# Antibody substitutions against a CENP-V/GFA domain-containing protein

Our target is a CENP-V/GFA domain-containing protein from Pseudomonadota: MRGGCLCGAVNYQVSGQVRSVVACHCTQCRKASGHYVAATQVRLECLEIQGNDHLKWYHSSATAKRAFCKICGSQLFWAELESADISIMAGSLDNPTGLQLDRQICTDTKGDYYALPHVKIVDQSSL

Our starting antibody Fv, numbered sequentially along each chain: VH: EVQLQQSGPELVKPGASVKMSCKASGYTAPFVVIHWVKQKPGQGLEWIGFIYIYDGDAKYNEKFKGKATLTSDKSSSTAYMELSSLTSKDSAVYYCARMTRRTYALEYWGQGTTLTVSS VL: DVLMTQTPLSLPVSLGDQASISCRSSQSLVDFDGITVLEWYLQKPGQSPKLLIYKASNRASGVPDRFSGSGSGTDFTLKISRVEAEDLGVYYCFQTNYFPLTFGGGTKLEIK

A model of the two together, with the target as the first chain:
């Protein structure tokens, strides 16, 4: 499984098992993406990145940070303190992904301009 | 058991630099975050910044930019803080602390490193 | 910067008394998920700070149930139902909602 940013400066490969896709409608995710985000998740050891010098990490809170390509702005990753996992923006994956949107979180802060996807709403803190 | 072991006390002259360490043991997961906190004698606590040990990614209190530099060594699970251009105002105890995912708080603290800057 | 104001600065008590310490933030500390990220620490003389309360009201591991935290938004309280000698020291509140992370100025709990 492969993916990367829009301009090609950052690329990655994923080995092993990936989590189903979770949508997050929180204010941070909306401001960061311009909509809601959809992310899968993998063990950090199963993610290999090329072009790491073109990544920038933004500390969105004391507990989490977000990576984007500093050339084209594509959002790629989300990381939480003390996790062995890293979240990957599902839209940055090359097709076919073999993944499905399974669930969504933080729907009480969704934008007013769209209807929710038809998947279950859960109480989950990680992206 | 999680422990943070800090380097020993330092006595230095004004204008020098010092580098102190904080070794995390009993926990080696990626994205471990170590915070640094200053306490002048008889005074309160002041947040300096934090660092992700795995990748060396750091965030600073603007007040300490240019004074403090945070680095890490992931192979030894050690965070470092270097203080530069030392003056007597830098004399303090410096703590490291680990913020945990379970609490979102500074659950584990090192014993502190006493820095004395005197001529 | 979020200003964290603690009152009183010094709190003299007799052993066995109830103690109440106030912390007020200059901005609301409720995050977008409705979680308050406000902590209380105790620093005993000659020791490192120790976490007492996290997320405004949860006791940390090993903290006696005579300690309780309450409040939301901008106004927070730490209560000690029956003060013991081991409770003496300086209490700090701490917020992690906004950078830079900021401590309160401290409240010294001491014997009358």
């Amino acid at each position: 499984m492969r993916g990367g940013c829009l301009c090609g400066a950052v690329n990655y490969q994923v080995s092993g098992q990936v989590r189903s896709v979770v949508a997050c409608h929180c204010t941070q995710c909306r401001k960061a993406s311009g909509h809601y985000v959809a992310a899968t998740q993998v063990r950090l050891e199963c993610l290999e990145i090329q072009g790491n010098d073109h990544l920038k990490w933004y500390h969105s809170s004391a507990t989490a940070k977000r990576a984007f390509c500093k050339i084209c702005g594509s959002q790629l990753f989300w990381a939480e303190l003390e996790s062995a996992d890293i979240s990957i923006m599902a839209g940055s994956l090359d097709n076919p992904t073999g993944l499905q949107l399974d669930r969504q979180i933080c729907t009480d802060t969704k934008g007013d301009y769209y209807a929710l996807p038809h998947v279950k709403i859960v109480d989950q803190s990680s992206l | 058991e999680v422990q943070l072991q800090q380097s020993g006390p330092e006595l230095v002259k004004p204008g020098a630099s010092v580098k102190m360490s904080c070794k995390a043991s009993g926990y080696t997961a990626p994205f471990v975050v170590i915070h640094w906190v200053k306490q002048k004698p008889g005074q309160g606590l002041e947040w300096i910044g934090f660092i992700y040990i795995y990748d060396g990614d750091a965030k600073y209190n603007e007040k300490f930019k240019g004074k403090a530099t945070l680095t890490s060594d992931k192979s030894s699970s050690t965070a470092y803080m270097e203080l530069s251009s030392l003056t007597s105002k830098d004399s303090a105890v410096y703590y490291c602390a680990r913020m945990t995912r379970r609490t979102y708080a500074l659950e584990y603290w090192g014993q502190g490193t006493t820095l004395t800057v005197s001529s | 910067d979020v200003l964290m104001t603690q009152t009183p600065l010094s709190l003299p008590v007799s052993l066995g008394d109830q103690a109440s310490i106030s912390c007020r933030s200059s901005q609301s500390l409720v995050d977008f998920d409705g979680i308050t990220v406000l902590e209380w620490y105790l620093q005993k003389p000659g020791q490192s700070p120790k976490l007492l309360i996290y997320k405004a009201s949860n006791r940390a591991s090993g903290v006696p149930d005579r300690f309780s935290g309450s409040g939301s938004g901008t106004d927070f309280t730490l209560k000690i139902s029956r003060v013991e000698a081991e409770d003496l020291g300086v209490y700090y509140c701490f917020q992690t909602n906004y950078f830079p992370l900021t401590f309160g100025g401290g409240t010294k709990l001491e014997i009358k």

The structures are predicted, and every verdict on binding is computed from their interfaces rather than measured.

## H:D57→E

We begin in CDR-H2, with the starting design as our reference, the best design so far. Antibody residues carry H: or L: for the heavy or light chain, and target residues have no prefix. H:D57 hydrogen-bonds to the target's histidine H59 and forms a salt bridge with K65. Glutamate keeps the charge and adds a methylene.

Predicted binding is much weaker. The variant has no reliable pose, so we cannot read its contacts, but the longer side chain probably carries the carboxylate past the spot where it meets both partners.

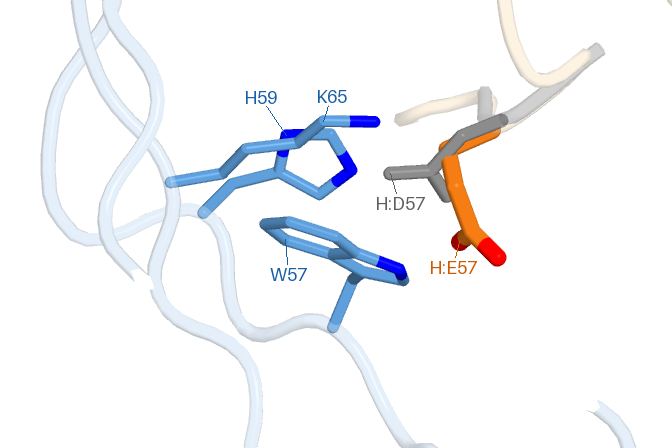
H:D57→E is overlaid on the reference pose near W57, H59 and K65, with the old side chain gray, the new one orange and target residues blue. Only one of the repeated predictions is pictured each time, with dashes for its possible hydrogen bonds; some don't hold up in repeat predictions, and the text doesn't count them.

## H:R101→N

In CDR-H3, H:R101 lies against E80, forms a salt bridge with it, and makes a backbone hydrogen bond to E82. Asparagine is shorter and neutral.

This variant is predicted to bind far more weakly, and its placement is uncertain. The likely cost is the loss of a long, positive side chain beside an acidic stretch of the target.

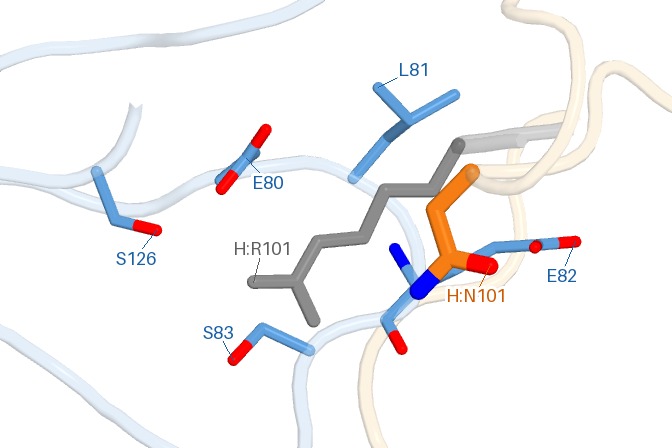
H:R101→N is overlaid on the reference pose beside target residues E80, L81, E82 and S83.

## H:T100→I

Next door, H:T100 rests against E82. Isoleucine keeps threonine's beta branch but is larger and has no hydroxyl.

Predicted binding falls sharply, leaving no dependable structure to inspect. One reading is that extra hydrocarbon sits poorly beside the charged E82.

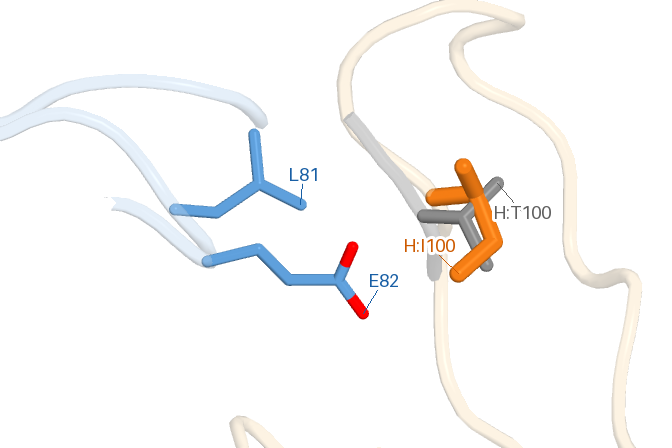
H:T100→I appears on the reference pose with target residues L81 and E82.

## H:Y54→E/H:D57→Y/L:F99→L

Now we take several substitutions together. H:Y54 touches L44, H:D57 pairs with H59 and K65, and L:F99 in CDR-L3 lies against H59, S61 and A62.

The combination gives much weaker predicted binding and no trustworthy pose. It puts a charge beside a leucine, removes a partner of K65, and trades an aromatic ring for a smaller side chain. Any of these could hurt, and we cannot separate them.

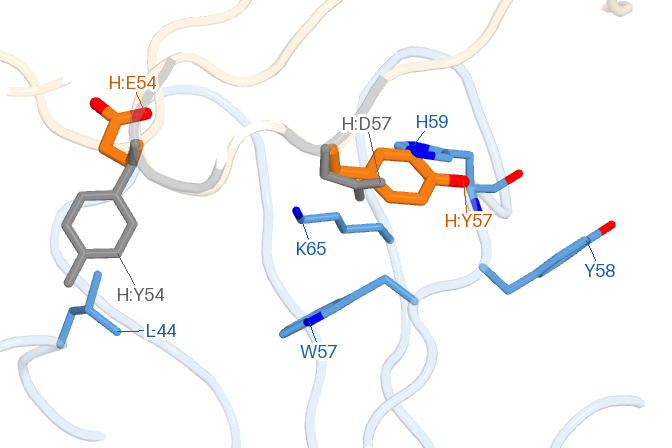
H:Y54→E/H:D57→Y is overlaid on the reference pose near target residues L44, W57, H59 and K65.

## H:Y104→F

Back in CDR-H3, H:Y104 contacts T63. Phenylalanine retains the ring and removes only the hydroxyl.

Binding is predicted to be far weaker, and the complex cannot be modelled with confidence. Perhaps the surroundings of T63 and nearby E80 favor a polar tip, though the starting contact alone does not explain so large an effect.

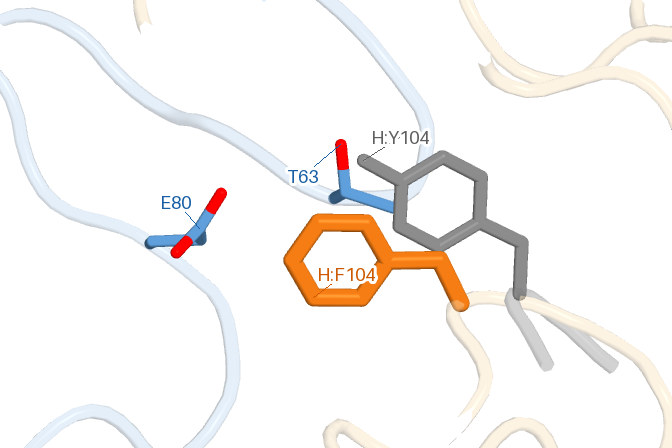
H:Y104→F is shown with target residues T63 and E80.

## H:T100→H

We return to H:T100 and its contact with E82. Histidine offers a ring that can form hydrogen bonds.

Again predicted binding is much weaker, with no settled pose. Isoleucine and histidine differ in polarity, but both are bigger than threonine, which suggests that room is limited or that the loop's shape depends on this residue.

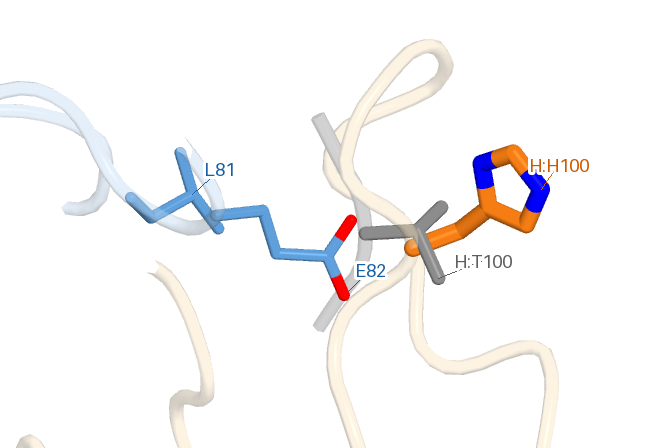
H:T100→H is placed on the reference pose beside target residues L81 and E82.

## H:F31→D

In CDR-H1, H:F31 nestles among L44, A79 and L81, while its backbone hydrogen-bonds to the backbone of E82. This variant puts aspartate there.

We see a large drop in predicted binding, and no clear docking arrangement. A short carboxylate probably cannot cover this hydrophobic patch, and it would also bring negative charge close to E80 and E82.

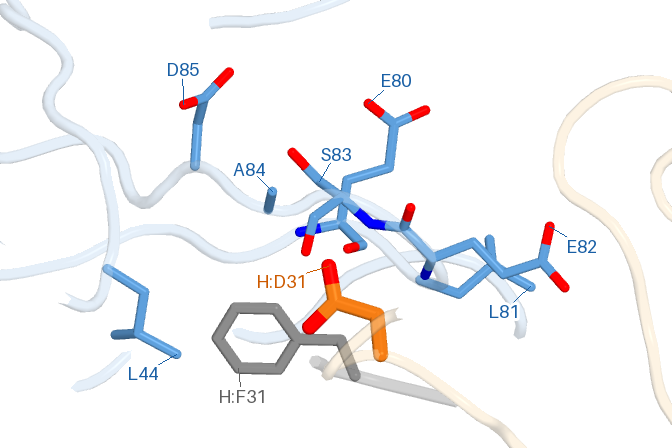
H:F31→D is overlaid on the reference pose among target residues L44, E80, L81, E82 and S83.

## H:Y104→S

Here H:Y104, the neighbor of T63, becomes serine, which has a hydroxyl but no ring.

Predicted binding comes out far weaker, and the pose is unreliable. A hydroxyl alone is apparently not enough. Taken with the phenylalanine result, this hints that both reach and polarity matter.

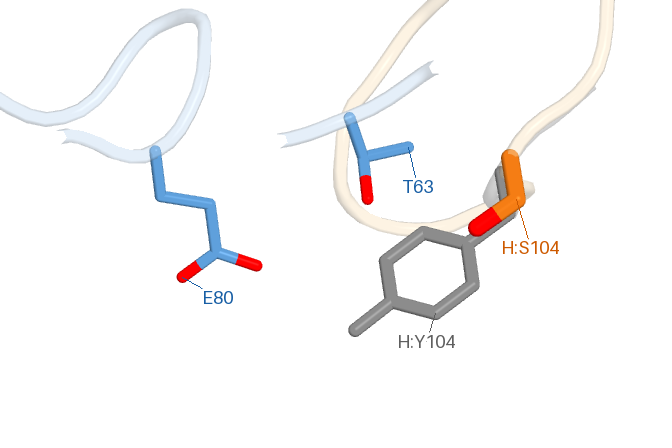
H:Y104→S is drawn beside target residues T63 and E80.

## H:K59→R

In CDR-H2, H:K59 leans against the target's H59. Arginine preserves the positive charge but ends in a broad, flat guanidinium group.

The prediction is for much weaker binding, without a credible pose. The broader group might crowd H59 or disturb nearby H:D57, but the contacts do not settle the cause.

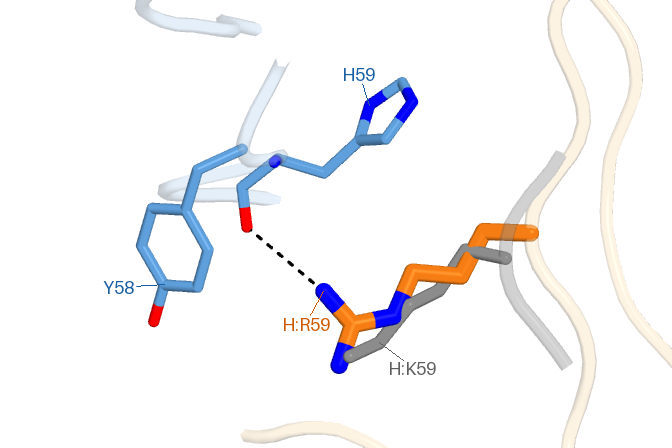
H:K59→R is shown near target residues Y58 and H59.

## L:F32→Y

Over in CDR-L1, L:F32 only grazes T27 and T109. Tyrosine adds a hydroxyl to its ring.

Predicted binding is stronger, and this variant becomes the reference. L:Y32 now sits against T27 and Q28. A polar tip plausibly suits these polar helix residues, letting a marginal contact become a fuller one.

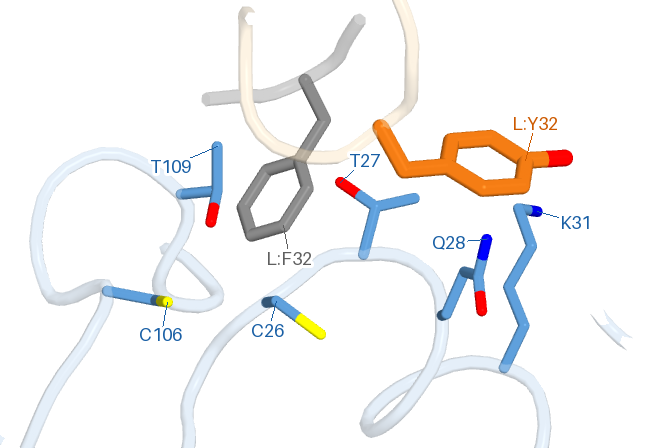
L:F32→Y is shown among target residues T27, Q28, K31 and T109.

## H:D55→T/H:D57→T/H:Y104→Q

With L:Y32 carried forward, we return to the heavy chain. H:D55 and H:D57 both form salt bridges with K65, and H:D57 also hydrogen-bonds to H59. In this reference, H:Y104 touches T63 and hydrogen-bonds to E80.

Predicted binding is far weaker, so the reference stands. No dependable pose emerges. Removing both acidic partners of K65 is a plausible cause, but the glutamine may contribute, and none of these substitutions is tested alone.

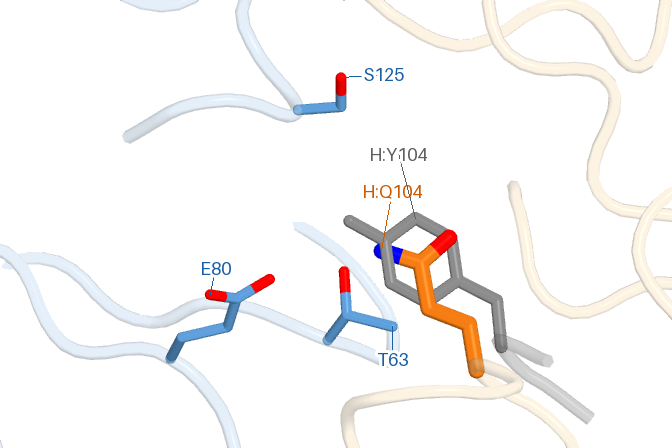
H:Y104→Q is drawn with target residues T63, E80 and S125.

## H:Y52→W

In the current reference, H:Y52 of CDR-H2 contacts only K65. Tryptophan replaces its phenol with a larger indole.

This substitution strengthens predicted binding, and we keep it alongside L:Y32 in the new reference. H:W52 retains K65 and also reaches H59, A64, A79, E80 and L81. The wider ring seems to fill space between the region around K65 and the hydrophobic patch around L81.

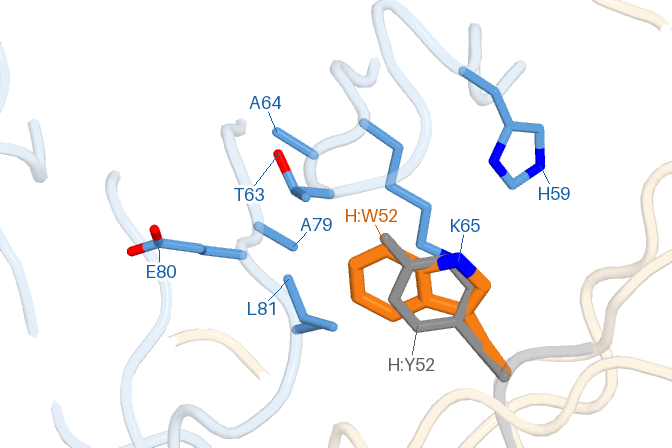
H:Y52→W is shown with target residues H59, A64, K65, A79, E80 and L81.

## H:R101→K

H:R101 now lies against both E80 and E82, with its salt bridge to the former and its backbone hydrogen bond to the latter. Lysine is another long, positive side chain.

Predicted binding is about the same, and the reference keeps arginine. H:K101 reproduces all those interactions, although elsewhere H:V33 loses touch with L81. Set beside the asparagine result, this suggests that charge and reach matter more than the guanidinium group itself.

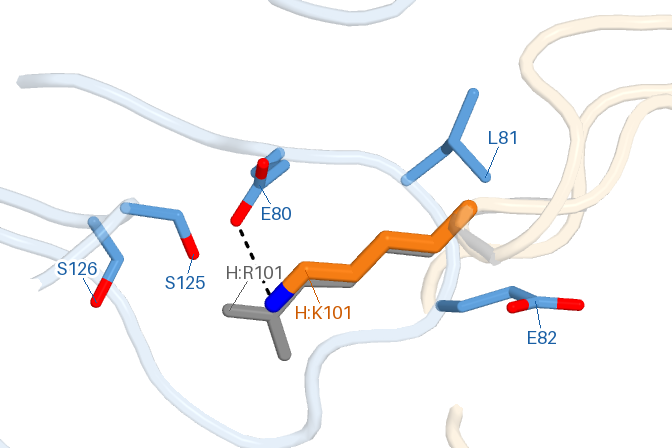
H:R101→K appears near target residues E80, L81, E82, S125 and S126.

## H:V33→T/H:R101→K/H:Y104→E

This variant combines that lysine with a threonine in CDR-H1 and a glutamate in CDR-H3. In the reference, H:V33 touches L81, H:R101 engages E80 and E82, and H:Y104 rests on T63.

Together they give stronger predicted binding, and all three are kept. Each new residue preserves its predecessor's contacts. The differences lie elsewhere: L:D33 gains hydrogen bonds to the side chain and backbone of T27, while H:W52 loses contact with H59 and H:T100 with E82.

The antibody may have shifted a little toward the helix carrying T27. Lysine alone makes no clear difference, but we cannot assign the gain to either of the other substitutions. Nor do the contacts explain why H:E104 is accommodated, although it does combine some reach with a polar end.

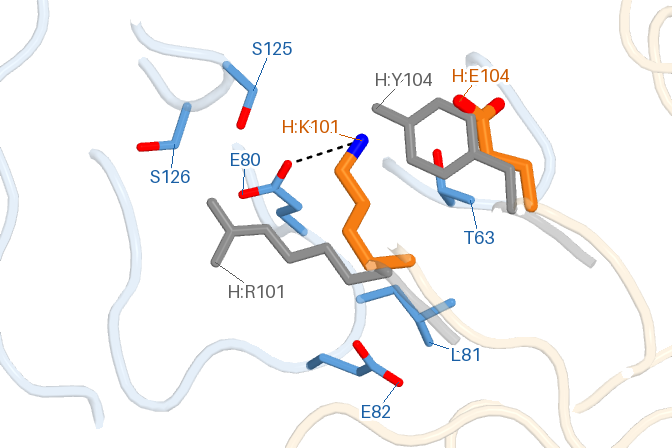
H:R101→K/H:Y104→E is shown with target residues T63, E80, L81 and E82.

## The resulting design: H:V33→T/H:Y52→W/H:R101→K/H:Y104→E/L:F32→Y

That variant is our best overall, with a confidently modelled interface and much stronger predicted binding than the starting design.

Here is its sequence: VH: EVQLQQSGPELVKPGASVKMSCKASGYTAPFVTIHWVKQKPGQGLEWIGFIWIYDGDAKYNEKFKGKATLTSDKSSSTAYMELSSLTSKDSAVYYCARMTKRTEALEYWGQGTTLTVSS VL: DVLMTQTPLSLPVSLGDQASISCRSSQSLVDYDGITVLEWYLQKPGQSPKLLIYKASNRASGVPDRFSGSGSGTDFTLKISRVEAEDLGVYYCFQTNYFPLTFGGGTKLEIK

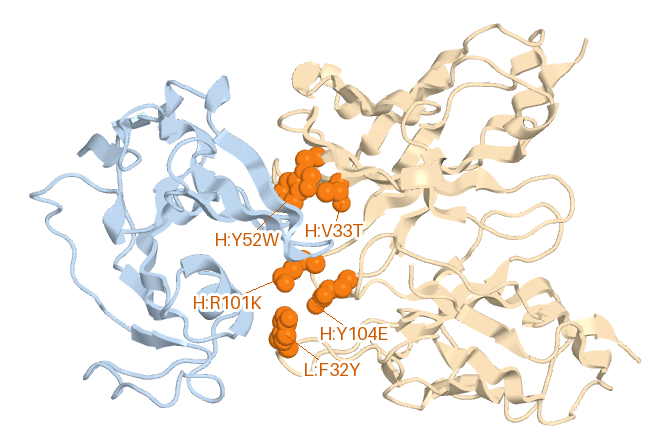
The whole final complex shows the target in pale blue and the antibody in pale orange, with side chains that differ from the start as orange spheres.

## What this target wants from a binder

The predictions favor aromatic cover for the hydrophobic patch formed by L44, A79 and L81. H:F31 and the broad ring of H:W52 provide it, supported by H:P30, H:T33, H:Y54 and H:M99. Nearby, H:F50 and L:F99 lie against H59.

Around that patch, they favor complementary charges at the proper distance. The short acids H:D55 and H:D57 meet K65, H:R98 meets E82, and either lysine or arginine at H:101 meets E80. At the helix carrying T27, they favor polar groups from the light chain: L:Y32, which ends up against T27 and K31, and the hydrogen-bonding L:D33.

The predictions argue against aspartate at H:31, a short neutral residue at H:101, and added bulk at H:100. They also disfavor phenylalanine or serine at H:104, where tyrosine is accommodated and so, in combination, is glutamate. Even conservative substitutions deserve caution around the target's H59, since H:D57→E and H:K59→R both preserve charge yet greatly weaken predicted binding.